Notebook: reshaping a nanobody against a DUF771 domain-containing protein

The binder covered a patch built from two neighboring helices, the loop between them, and a stretch near the end of the chain. Tyrosines and a proline gave the patch greasy, aromatic ground, and acidic side chains lay around it. The target was a DUF771 domain-containing protein from Carnobacteriaceae, possibly one domain of a longer protein.

Target sequence: MQTLDIQVQVPEDHVLIKRTELDELKNNDLTGKVWEMKDLSQATRRSADWLKEYILYPYRSDLEAFVKYPRGKGDRWKFGAKQMSRWLEDHLEEVM

Starting nanobody: EVQLVESGGGLVQAGGSLRLSCVASGITLGNGALAWYRQPPGNERDWVATIYRDKTSYADSVKGRFTVSRDNAKNTLYLQMNSLEPEDTATYYCWDARNRIWGQGTLVTVSS

Backbone model:
Amino acid sequence: MQTLDIQVQVPEDHVLIKRTELDELKNNDLTGKVWEMKDLSQATRRSADWLKEYILYPYRSDLEAFVKYPRGKGDRWKFGAKQMSRWLEDHLEEVM
Amino acid sequence: EVQLVESGGGLVQAGGSLRLSCVASGITLGNGALAWYRQPPGNERDWVATIYRDKTSYADSVKGRFTVSRDNAKNTLYLQMNSLEPEDTATYYCWDARNRIWGQGTLVTVSS
Repeated sequence: MQTLDIQVQVPEDHVLIKRTELDELKNNDLTGKVWEMKDLSQATRRSADWLKEYILYPYRSDLEAFVKYPRGKGDRWKFGAKQMSRWLEDHLEEVM
Repeated sequence: EVQLVESGGGLVQAGGSLRLSCVASGITLGNGALAWYRQPPGNERDWVATIYRDKTSYADSVKGRFTVSRDNAKNTLYLQMNSLEPEDTATYYCWDARNRIWGQGTLVTVSS
């Protein structure tokens, strides 16, 4: 068995991480994911009625960029998961 | 004492206009999220309009007829209601989301 020893420089805009760490980051990435009301309720530990009255409608002018508000019977709530998670982080006092 | 006090309600004929005011005392409204809600007789409270910082949003039923605004120098939130319809009859409440305070409400009755 022959081995070849080589040196490889890591470019400045790159890092070395374990594959398991990369897989964890990908699994936790919310990019492109859509939440429904149950996901928001679970993430905030608040009921749907509480969220509508205290967050979703009072902050609608900010949230409507990434939240689909129901327009009628049978229409469901949809949330951009990454954007909503970021908004919640920036407004944690209001949610708690 | 911290409170929000609505005024400007009353009886108006369909097609008319009213301007509602919500004056805060004991707190400063600032650039926090402020909203108008309304409760029609015998029904649940419905969202009407929101102003947060410099952005506004409206319920579909009032879009184009109602305008929410605030005057921080007067510590006052406004709702300009034009082209009123009988379906707009309700008690109107202001809401300060940051301080979690409701006003006492002002009754608007729109007759045909």

Residues were counted sequentially along each chain, not by an antibody scheme. Structures and effects on binding alike were computed, never measured; plausible as they may look, they are only predictions.

In the starting model, the binder's Tyr52, Lys55 and Ser57, all in CDR2, faced target residues Tyr59 to Glu64 and His91. Its Ala33 (CDR1) and Ala97 (CDR3) lay on target Tyr59, while Trp95 (CDR3) covered target Tyr54 and Pro58. In each round, changes were made to the best design so far, the incumbent.

1. Round 1 put arginine in place of Tyr52. The tyrosine had lain against target Tyr59 and Asp62 and hydrogen-bonded to His91. The variant scored below the incumbent, which stayed. The model gave Arg52 no placement worth trusting. A likely reason is the loss of an aromatic ring beside target Tyr59, which a nearby acid did not make up for.

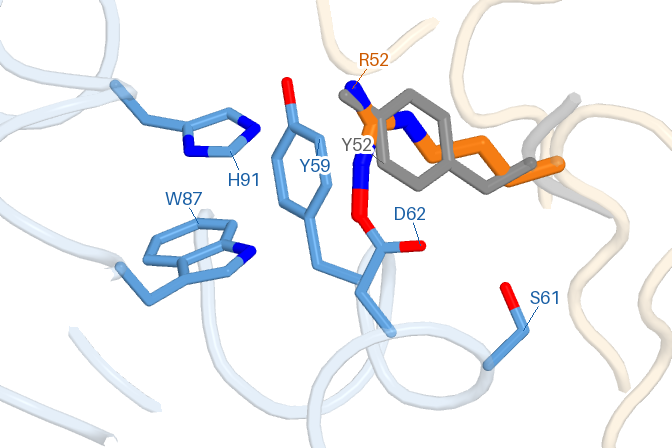
Arginine in place of binder Tyr52 (old side chain gray, new one orange), with target residues Tyr59, Ser61, Asp62, Trp87 and His91 in blue. These views use one predicted model apiece and draw its polar contacts as dashes; the description keeps to bonds found in a majority of the models.

2. Round 2 put leucine in place of Ser57. The serine had rested on target Arg60 and Ser61 and hydrogen-bonded to Glu64. The modelled interaction became much weaker, and the incumbent was kept. No dependable position emerged for Leu57. Leucine cannot hydrogen-bond through its side chain, which probably suited these polar neighbors badly.

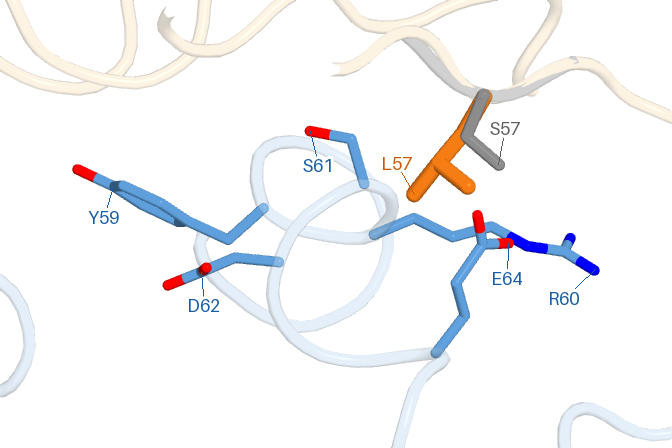
Leucine in place of binder Ser57, laid onto the earlier pose, near target Tyr59, Arg60, Ser61, Asp62 and Glu64.

3. Round 3 put histidine in place of Lys55. The lysine's backbone had hydrogen-bonded to target Ser61, and its side chain had formed a salt bridge with Asp62. The change was predicted to be harmful, so the incumbent stood. The model was unsure where His55 would sit. Histidine is shorter and carries a full positive charge less reliably, which may have cost the pairing with Asp62.

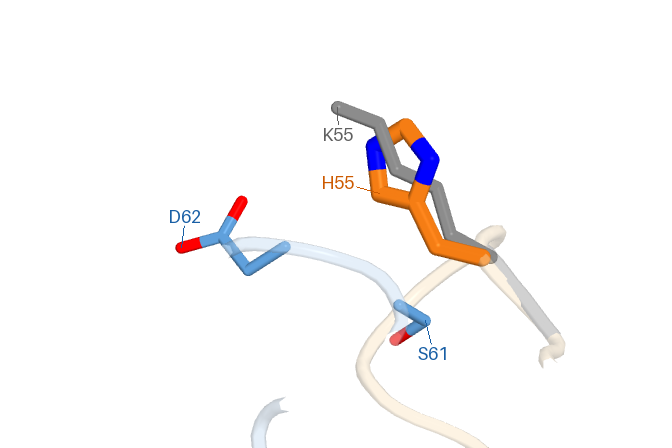
Histidine in place of binder Lys55, laid onto the earlier pose, near target Ser61 and Asp62.

4. Round 4 put serine in place of Ala97, whose small side chain had lain on target Tyr59. This variant scored above the incumbent and replaced it. Ser97 still rested on Tyr59. Elsewhere, binder Arg98 gained a salt bridge with target Glu93 and Trp102 reached Tyr54, while Trp47 and Thr50 lost hydrogen bonds to the backbone of Tyr57, and Lys55 lost its backbone bond to Ser61. The new pairing of opposite charges may have helped, but with losses alongside it the contacts do not settle the matter.

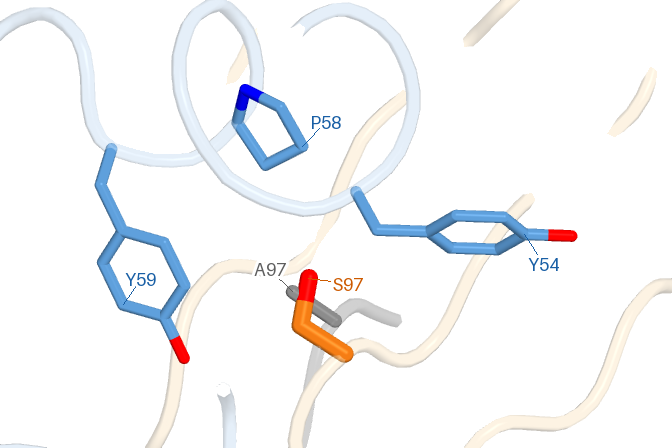
Serine in place of binder Ala97, with target Tyr54, Pro58 and Tyr59.

5. Round 5 put arginine in place of Tyr52 once more, now beside Ser97. The tyrosine still touched target Tyr59 and Asp62 and hydrogen-bonded to His91. Predicted binding weakened greatly, and the Ser97 design remained the incumbent. Arg52 again lacked a reliable placement. The result fits a need for an aromatic side chain here.

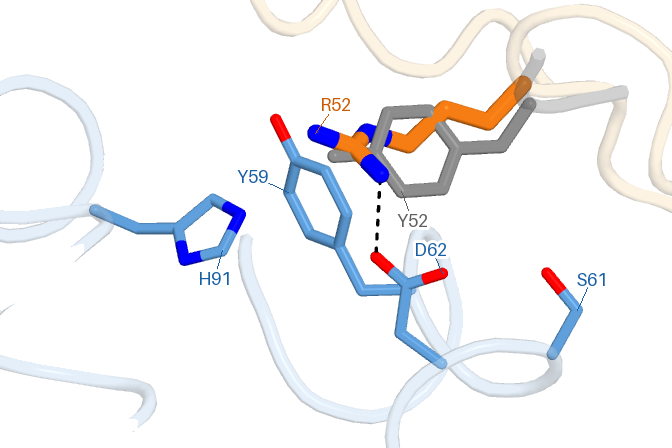
Arginine in place of binder Tyr52, with target Tyr59, Ser61, Asp62 and His91.

6. Round 6 made two changes in CDR2: phenylalanine in place of Thr50 and methionine in place of Ser57. Thr50 had hydrogen-bonded to the backbone of target Pro58 and lain against that residue; Ser57 only grazed Arg60 and Ser61. The pair scored far below the incumbent, which was retained. Neither new side chain could be placed with confidence. Both are larger and less polar than what they replaced, so crowding is a plausible cause, though the two effects cannot be separated.

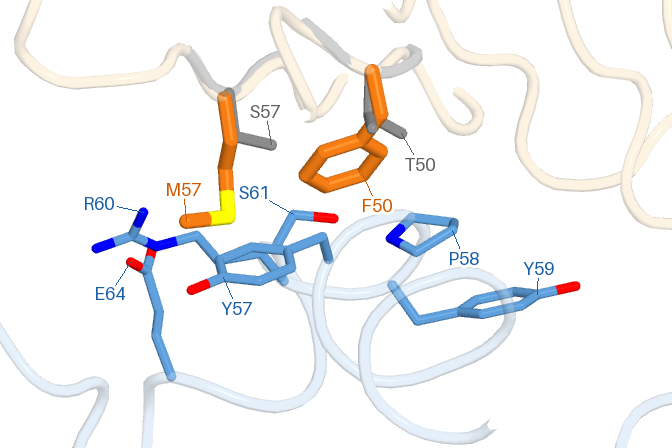
Phenylalanine in place of binder Thr50 and methionine in place of Ser57, laid onto the earlier pose, near target Tyr57, Pro58, Tyr59, Arg60, Ser61 and Glu64.

7. Round 7 put threonine in place of Ser57, which was grazing target Arg60 and Ser61. The change was predicted to be harmless: the variant scored level with the incumbent, which was not replaced. Thr57 lay against Ser61. Threonine keeps serine's hydroxyl and adds only a methyl group, which may be why so little shifted.

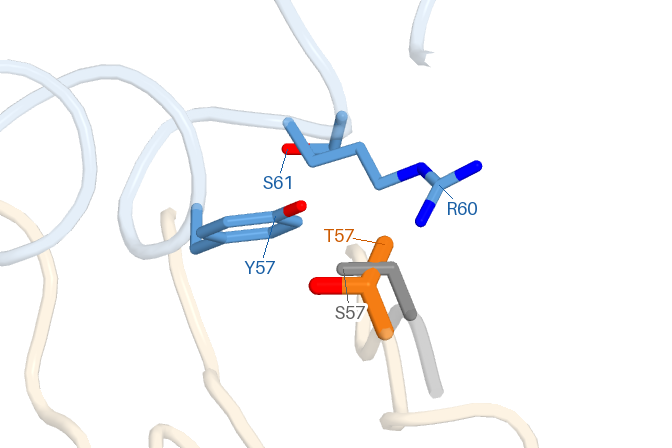
Threonine in place of binder Ser57, with target Tyr57, Arg60 and Ser61.

8. Round 8 put glycine in place of Ala33, which had touched target Pro58 and Tyr59. The modelled interaction got stronger, and this design, with Gly33 and Ser97, became the incumbent. The backbone of Gly33 now hydrogen-bonded to Tyr59. Lys55 regained its backbone bond to Ser61 and its salt bridge with Asp62, and Thr50 bonded to the backbone of Tyr57 instead of Pro58. Tyr37 lost a hydrogen bond to the backbone of Glu53, and Arg45 a salt bridge with Glu53. Removing a methyl group may have let the loop come closer to Tyr59.

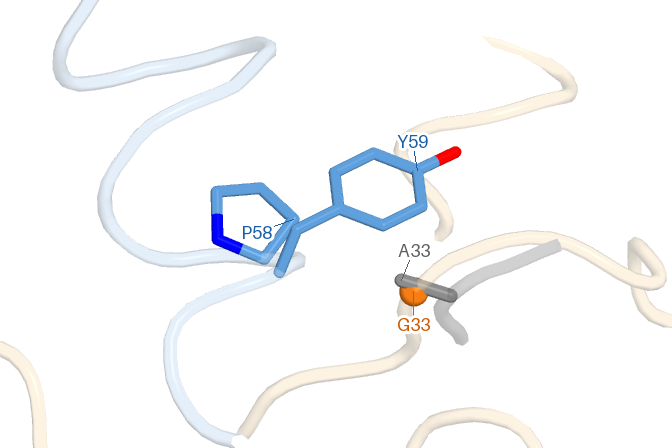
Glycine in place of binder Ala33, with target Pro58 and Tyr59.

9. Round 9 joined two changes: arginine in place of Tyr52 and alanine in place of Ser97. Tyr52 held its usual contacts with target Tyr59, Asp62 and His91, and Ser97 lay on Pro58. The double variant was predicted to be very harmful, and the incumbent stayed. Neither replacement was confidently placed. Losing the tyrosine ring probably mattered, since Arg52 had also fallen short alone; the part played by Ala97 stayed unknown.

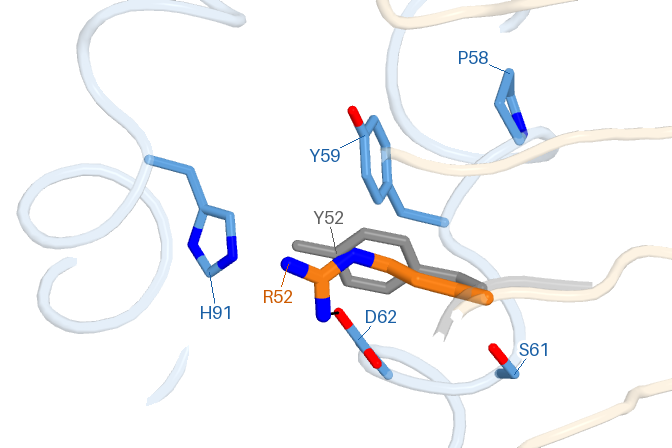
Arginine in place of binder Tyr52 (with alanine in place of Ser97), with target Pro58, Tyr59, Ser61, Asp62 and His91.

10. Round 10 returned to threonine in place of Ser57, now beside Gly33. In this incumbent the serine lay on target Arg60 and Ser61 and hydrogen-bonded to Glu64. This time the variant scored far below the incumbent, which was kept. Thr57 still covered Arg60 and Ser61, but the bond to Glu64 was gone, as were Lys55's links to Ser61 and Asp62 and a bond from Trp95 to the backbone of Glu53. Tyr37 and Arg45 gained contacts with Glu53. The lost polar contacts may explain the drop, though such a mild swap gave little warning of its size.

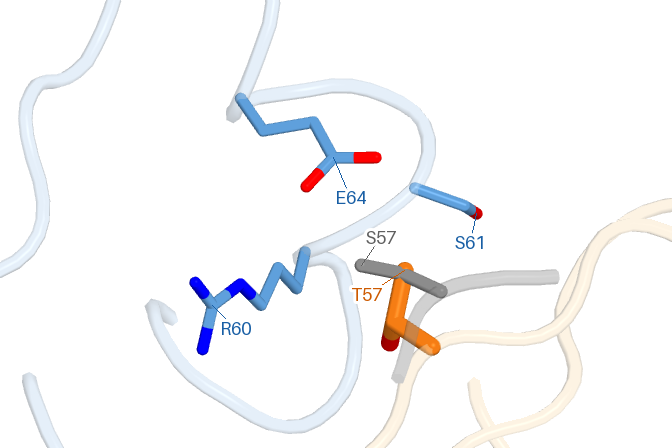
Threonine in place of binder Ser57, with target Arg60, Ser61 and Glu64.

11. Round 11 paired threonine in place of Ser57 with aspartate in place of Asn31, a CDR1 residue with no steady contact to the target. Ser57 was in the same setting as before. The pair was predicted to weaken binding, plainly rather than drastically, and the incumbent stood. Asp31 also touched nothing steadily, and the gains and losses elsewhere matched those of the previous round. The contacts therefore do not show why this deficit was smaller.

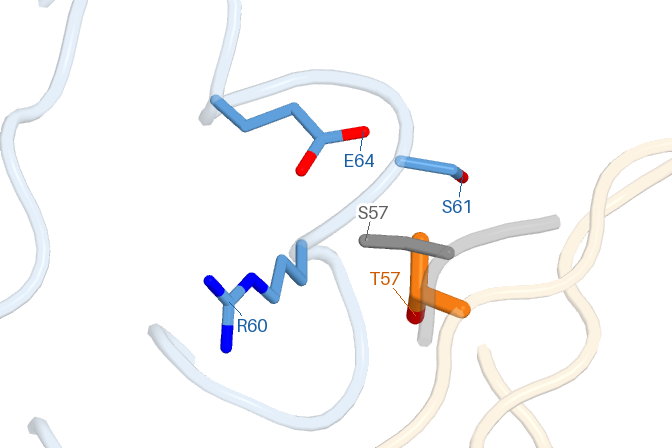
Threonine in place of binder Ser57 (with aspartate in place of Asn31), with target Arg60, Ser61 and Glu64.

12. Round 12 put aspartate in place of Gly33 and tyrosine in place of Arg100. The glycine's backbone had bonded to target Tyr59, and the CDR3 arginine had lain on Tyr54. The modelled interaction became far weaker, so neither change was carried forward. The whole binder took up a different pose: Asp33 hydrogen-bonded to and lay against Tyr57, while Tyr100 moved onto Gly72 and Lys73. Arginine's charge may have suited this acidic neighborhood better than a neutral ring, but the joint test cannot assign blame.

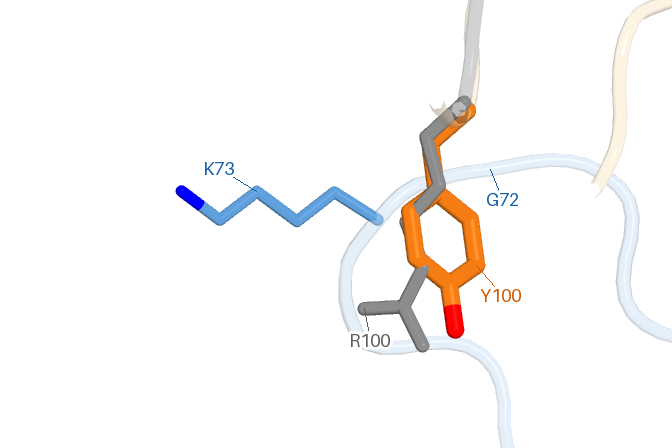
Tyrosine in place of binder Arg100 (with aspartate in place of Gly33), the old binder laid onto the new pose, near target Gly72 and Lys73.

13. Round 13 put leucine in place of Gly32, a CDR1 residue that just brushed target Tyr59. The variant scored far below the incumbent, which remained. No convincing placement was found for Leu32. A bulky side chain where there had been none probably crowded the approach to Tyr59.

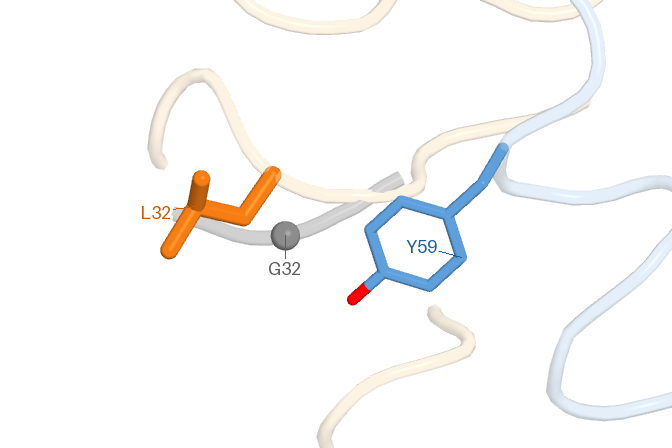
Leucine in place of binder Gly32, laid onto the earlier pose, near target Tyr59.

14. Round 14 put glycine in place of Tyr58 and alanine in place of Ser97. Tyr58, in CDR2, had no steady contact with the target; Ser97 lay on Pro58. Together they were predicted to be helpful, and the design with Gly33, Gly58 and Ala97 became the incumbent. Gly58 made no steady contact either, and Ala97 stayed on Pro58. The only other shift noted, binder Arg100 coming close to the like-charged target Arg46, should not help. The contacts leave the gain unexplained, and it belongs to the pair.

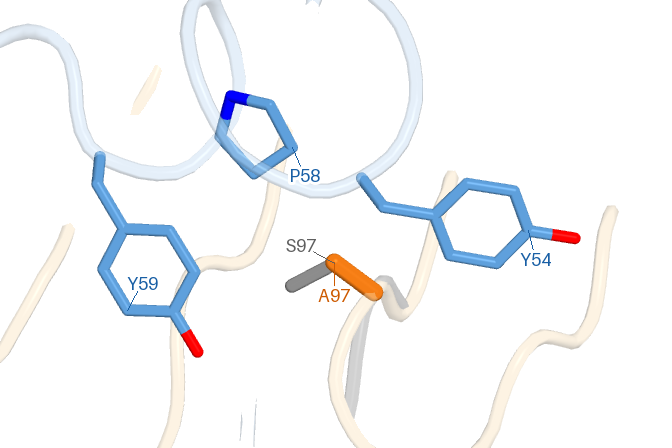
Alanine in place of binder Ser97 (with glycine in place of Tyr58), with target Tyr54, Pro58 and Tyr59.

15. Round 15 put arginine in place of Tyr52 and threonine in place of Ser57. The tyrosine touched target Tyr59, Asp62 and His91; the serine lay on Arg60 and Ser61 and bonded to Glu64. Predicted binding fell steeply, and the incumbent held. Neither side chain settled reliably. Loss of the aromatic ring at position 52 is the likelier cause, given how Arg52 had fared alone.

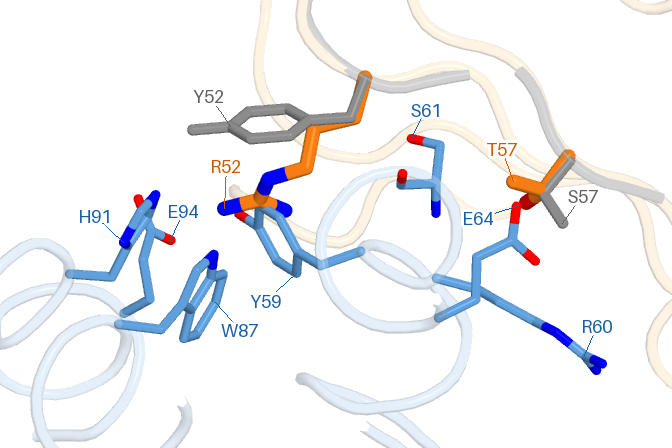
Arginine in place of binder Tyr52 and threonine in place of Ser57, laid onto the earlier pose, near target Tyr59, Arg60, Ser61, Glu64, Trp87, His91 and Glu94.

16. Round 16 put threonine in place of Lys55, which now rested on target Ser61 and bonded to it through its backbone. The change was predicted to be very harmful, and lysine was retained. Thr55 had no trustworthy position. Threonine is short and uncharged, so it could offer little to nearby Asp62, a likely part of the cost.

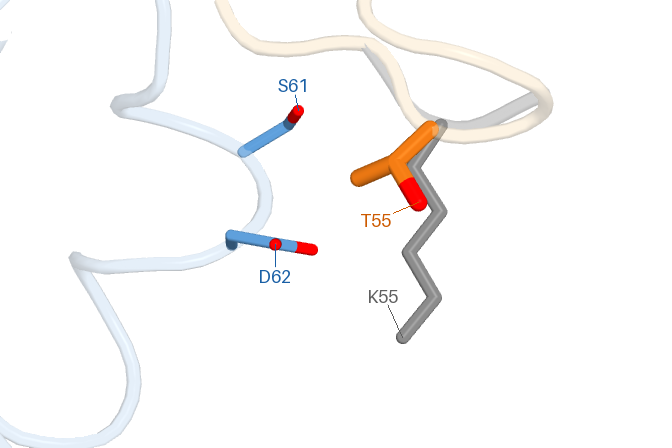
Threonine in place of binder Lys55, laid onto the earlier pose, near target Ser61 and Asp62.

17. Round 17 put lysine in place of Gly33, whose backbone was hydrogen-bonded to target Tyr59. The result scored far below the incumbent, which kept its glycine. The model could not place Lys33 with any certainty. A long, charged side chain probably had too little room so close to Tyr59.

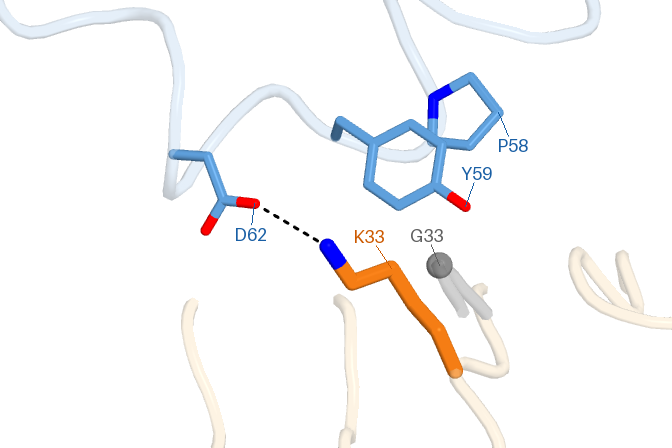
Lysine in place of binder Gly33, with target Pro58, Tyr59 and Asp62.

18. Round 18 tested threonine in place of Ser57 beside Gly58 and Ala97. The serine lay on target Arg60 and Ser61 and hydrogen-bonded to Glu64. The two designs scored about the same, so the incumbent was not replaced. Thr57 kept all those contacts and also lay against Glu64; Trp95 touched Pro58, and Arg100 bonded to the backbone of Glu94. The retained hydroxyl bond to Glu64 fits the even result.

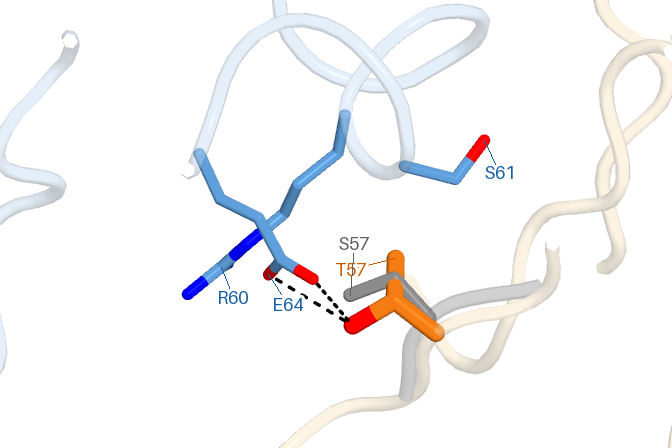
Threonine in place of binder Ser57, with target Arg60, Ser61 and Glu64.

19. Round 19 put arginine in place of Tyr52 in this same incumbent, where the tyrosine lay on target Tyr59 and Asp62 and hydrogen-bonded to His91. The modelled interaction was much weaker, and tyrosine stayed. Arg52 had no settled place. As before, a flexible charged chain seemed a poor substitute for an aromatic ring.

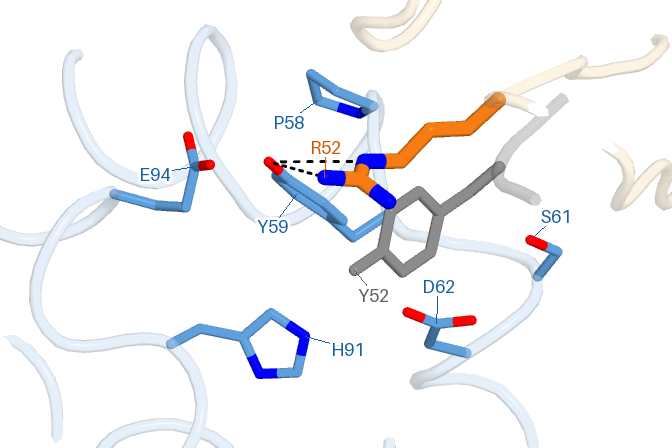
Arginine in place of binder Tyr52, with target Pro58, Tyr59, Ser61, Asp62, His91 and Glu94.

The best design overall was the incumbent from round 14. It differed from the start by glycine in place of Ala33 and glycine in place of Tyr58; position 97 had gone to serine and back to alanine. It scored far above the start, with a moderately confident predicted interface.

Final nanobody: EVQLVESGGGLVQAGGSLRLSCVASGITLGNGGLAWYRQPPGNERDWVATIYRDKTSGADSVKGRFTVSRDNAKNTLYLQMNSLEPEDTATYYCWDARNRIWGQGTLVTVSS

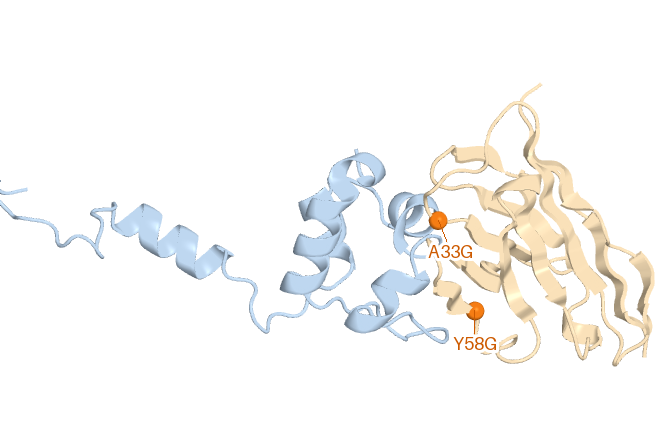
The whole final complex, target pale blue and binder pale orange, with the side chains that differ from the start as orange spheres.

What this target wanted from a binder, as far as the predictions go, was a close, largely polar CDR2 with an aromatic anchor. They favored tyrosine at position 52, against target Tyr59, Asp62 and His91; arginine there fell short in every background. They favored lysine at 55, beside Ser61 and Asp62, over histidine or threonine. At 57 they favored a small hydroxyl side chain near Arg60, Ser61 and Glu64. Serine was the safer choice, because threonine matched it in two backgrounds but fell far behind in another. Leucine did badly there, as did methionine when paired with Phe50.

In CDR1, the predictions favored glycine at 33, close to Tyr59. Lysine there was very harmful, and aspartate failed only in company with Tyr100. Leucine at neighboring position 32 was also to be avoided. In CDR3, a small residue at 97 suited the ground near Pro58 and Tyr59, but serine and alanine each appeared in an improved design, so neither was a clear favorite. Glycine at 58 came in with Ala97, and its own worth remains open.

In the final model, Trp95 and Trp102 covered the Glu53 and Tyr54 region, Arg98 paired with acidic Glu93 and Glu94, and Asp60 paired with Arg71. None of these four was varied, so keeping them is a cautious default, not a tested rule.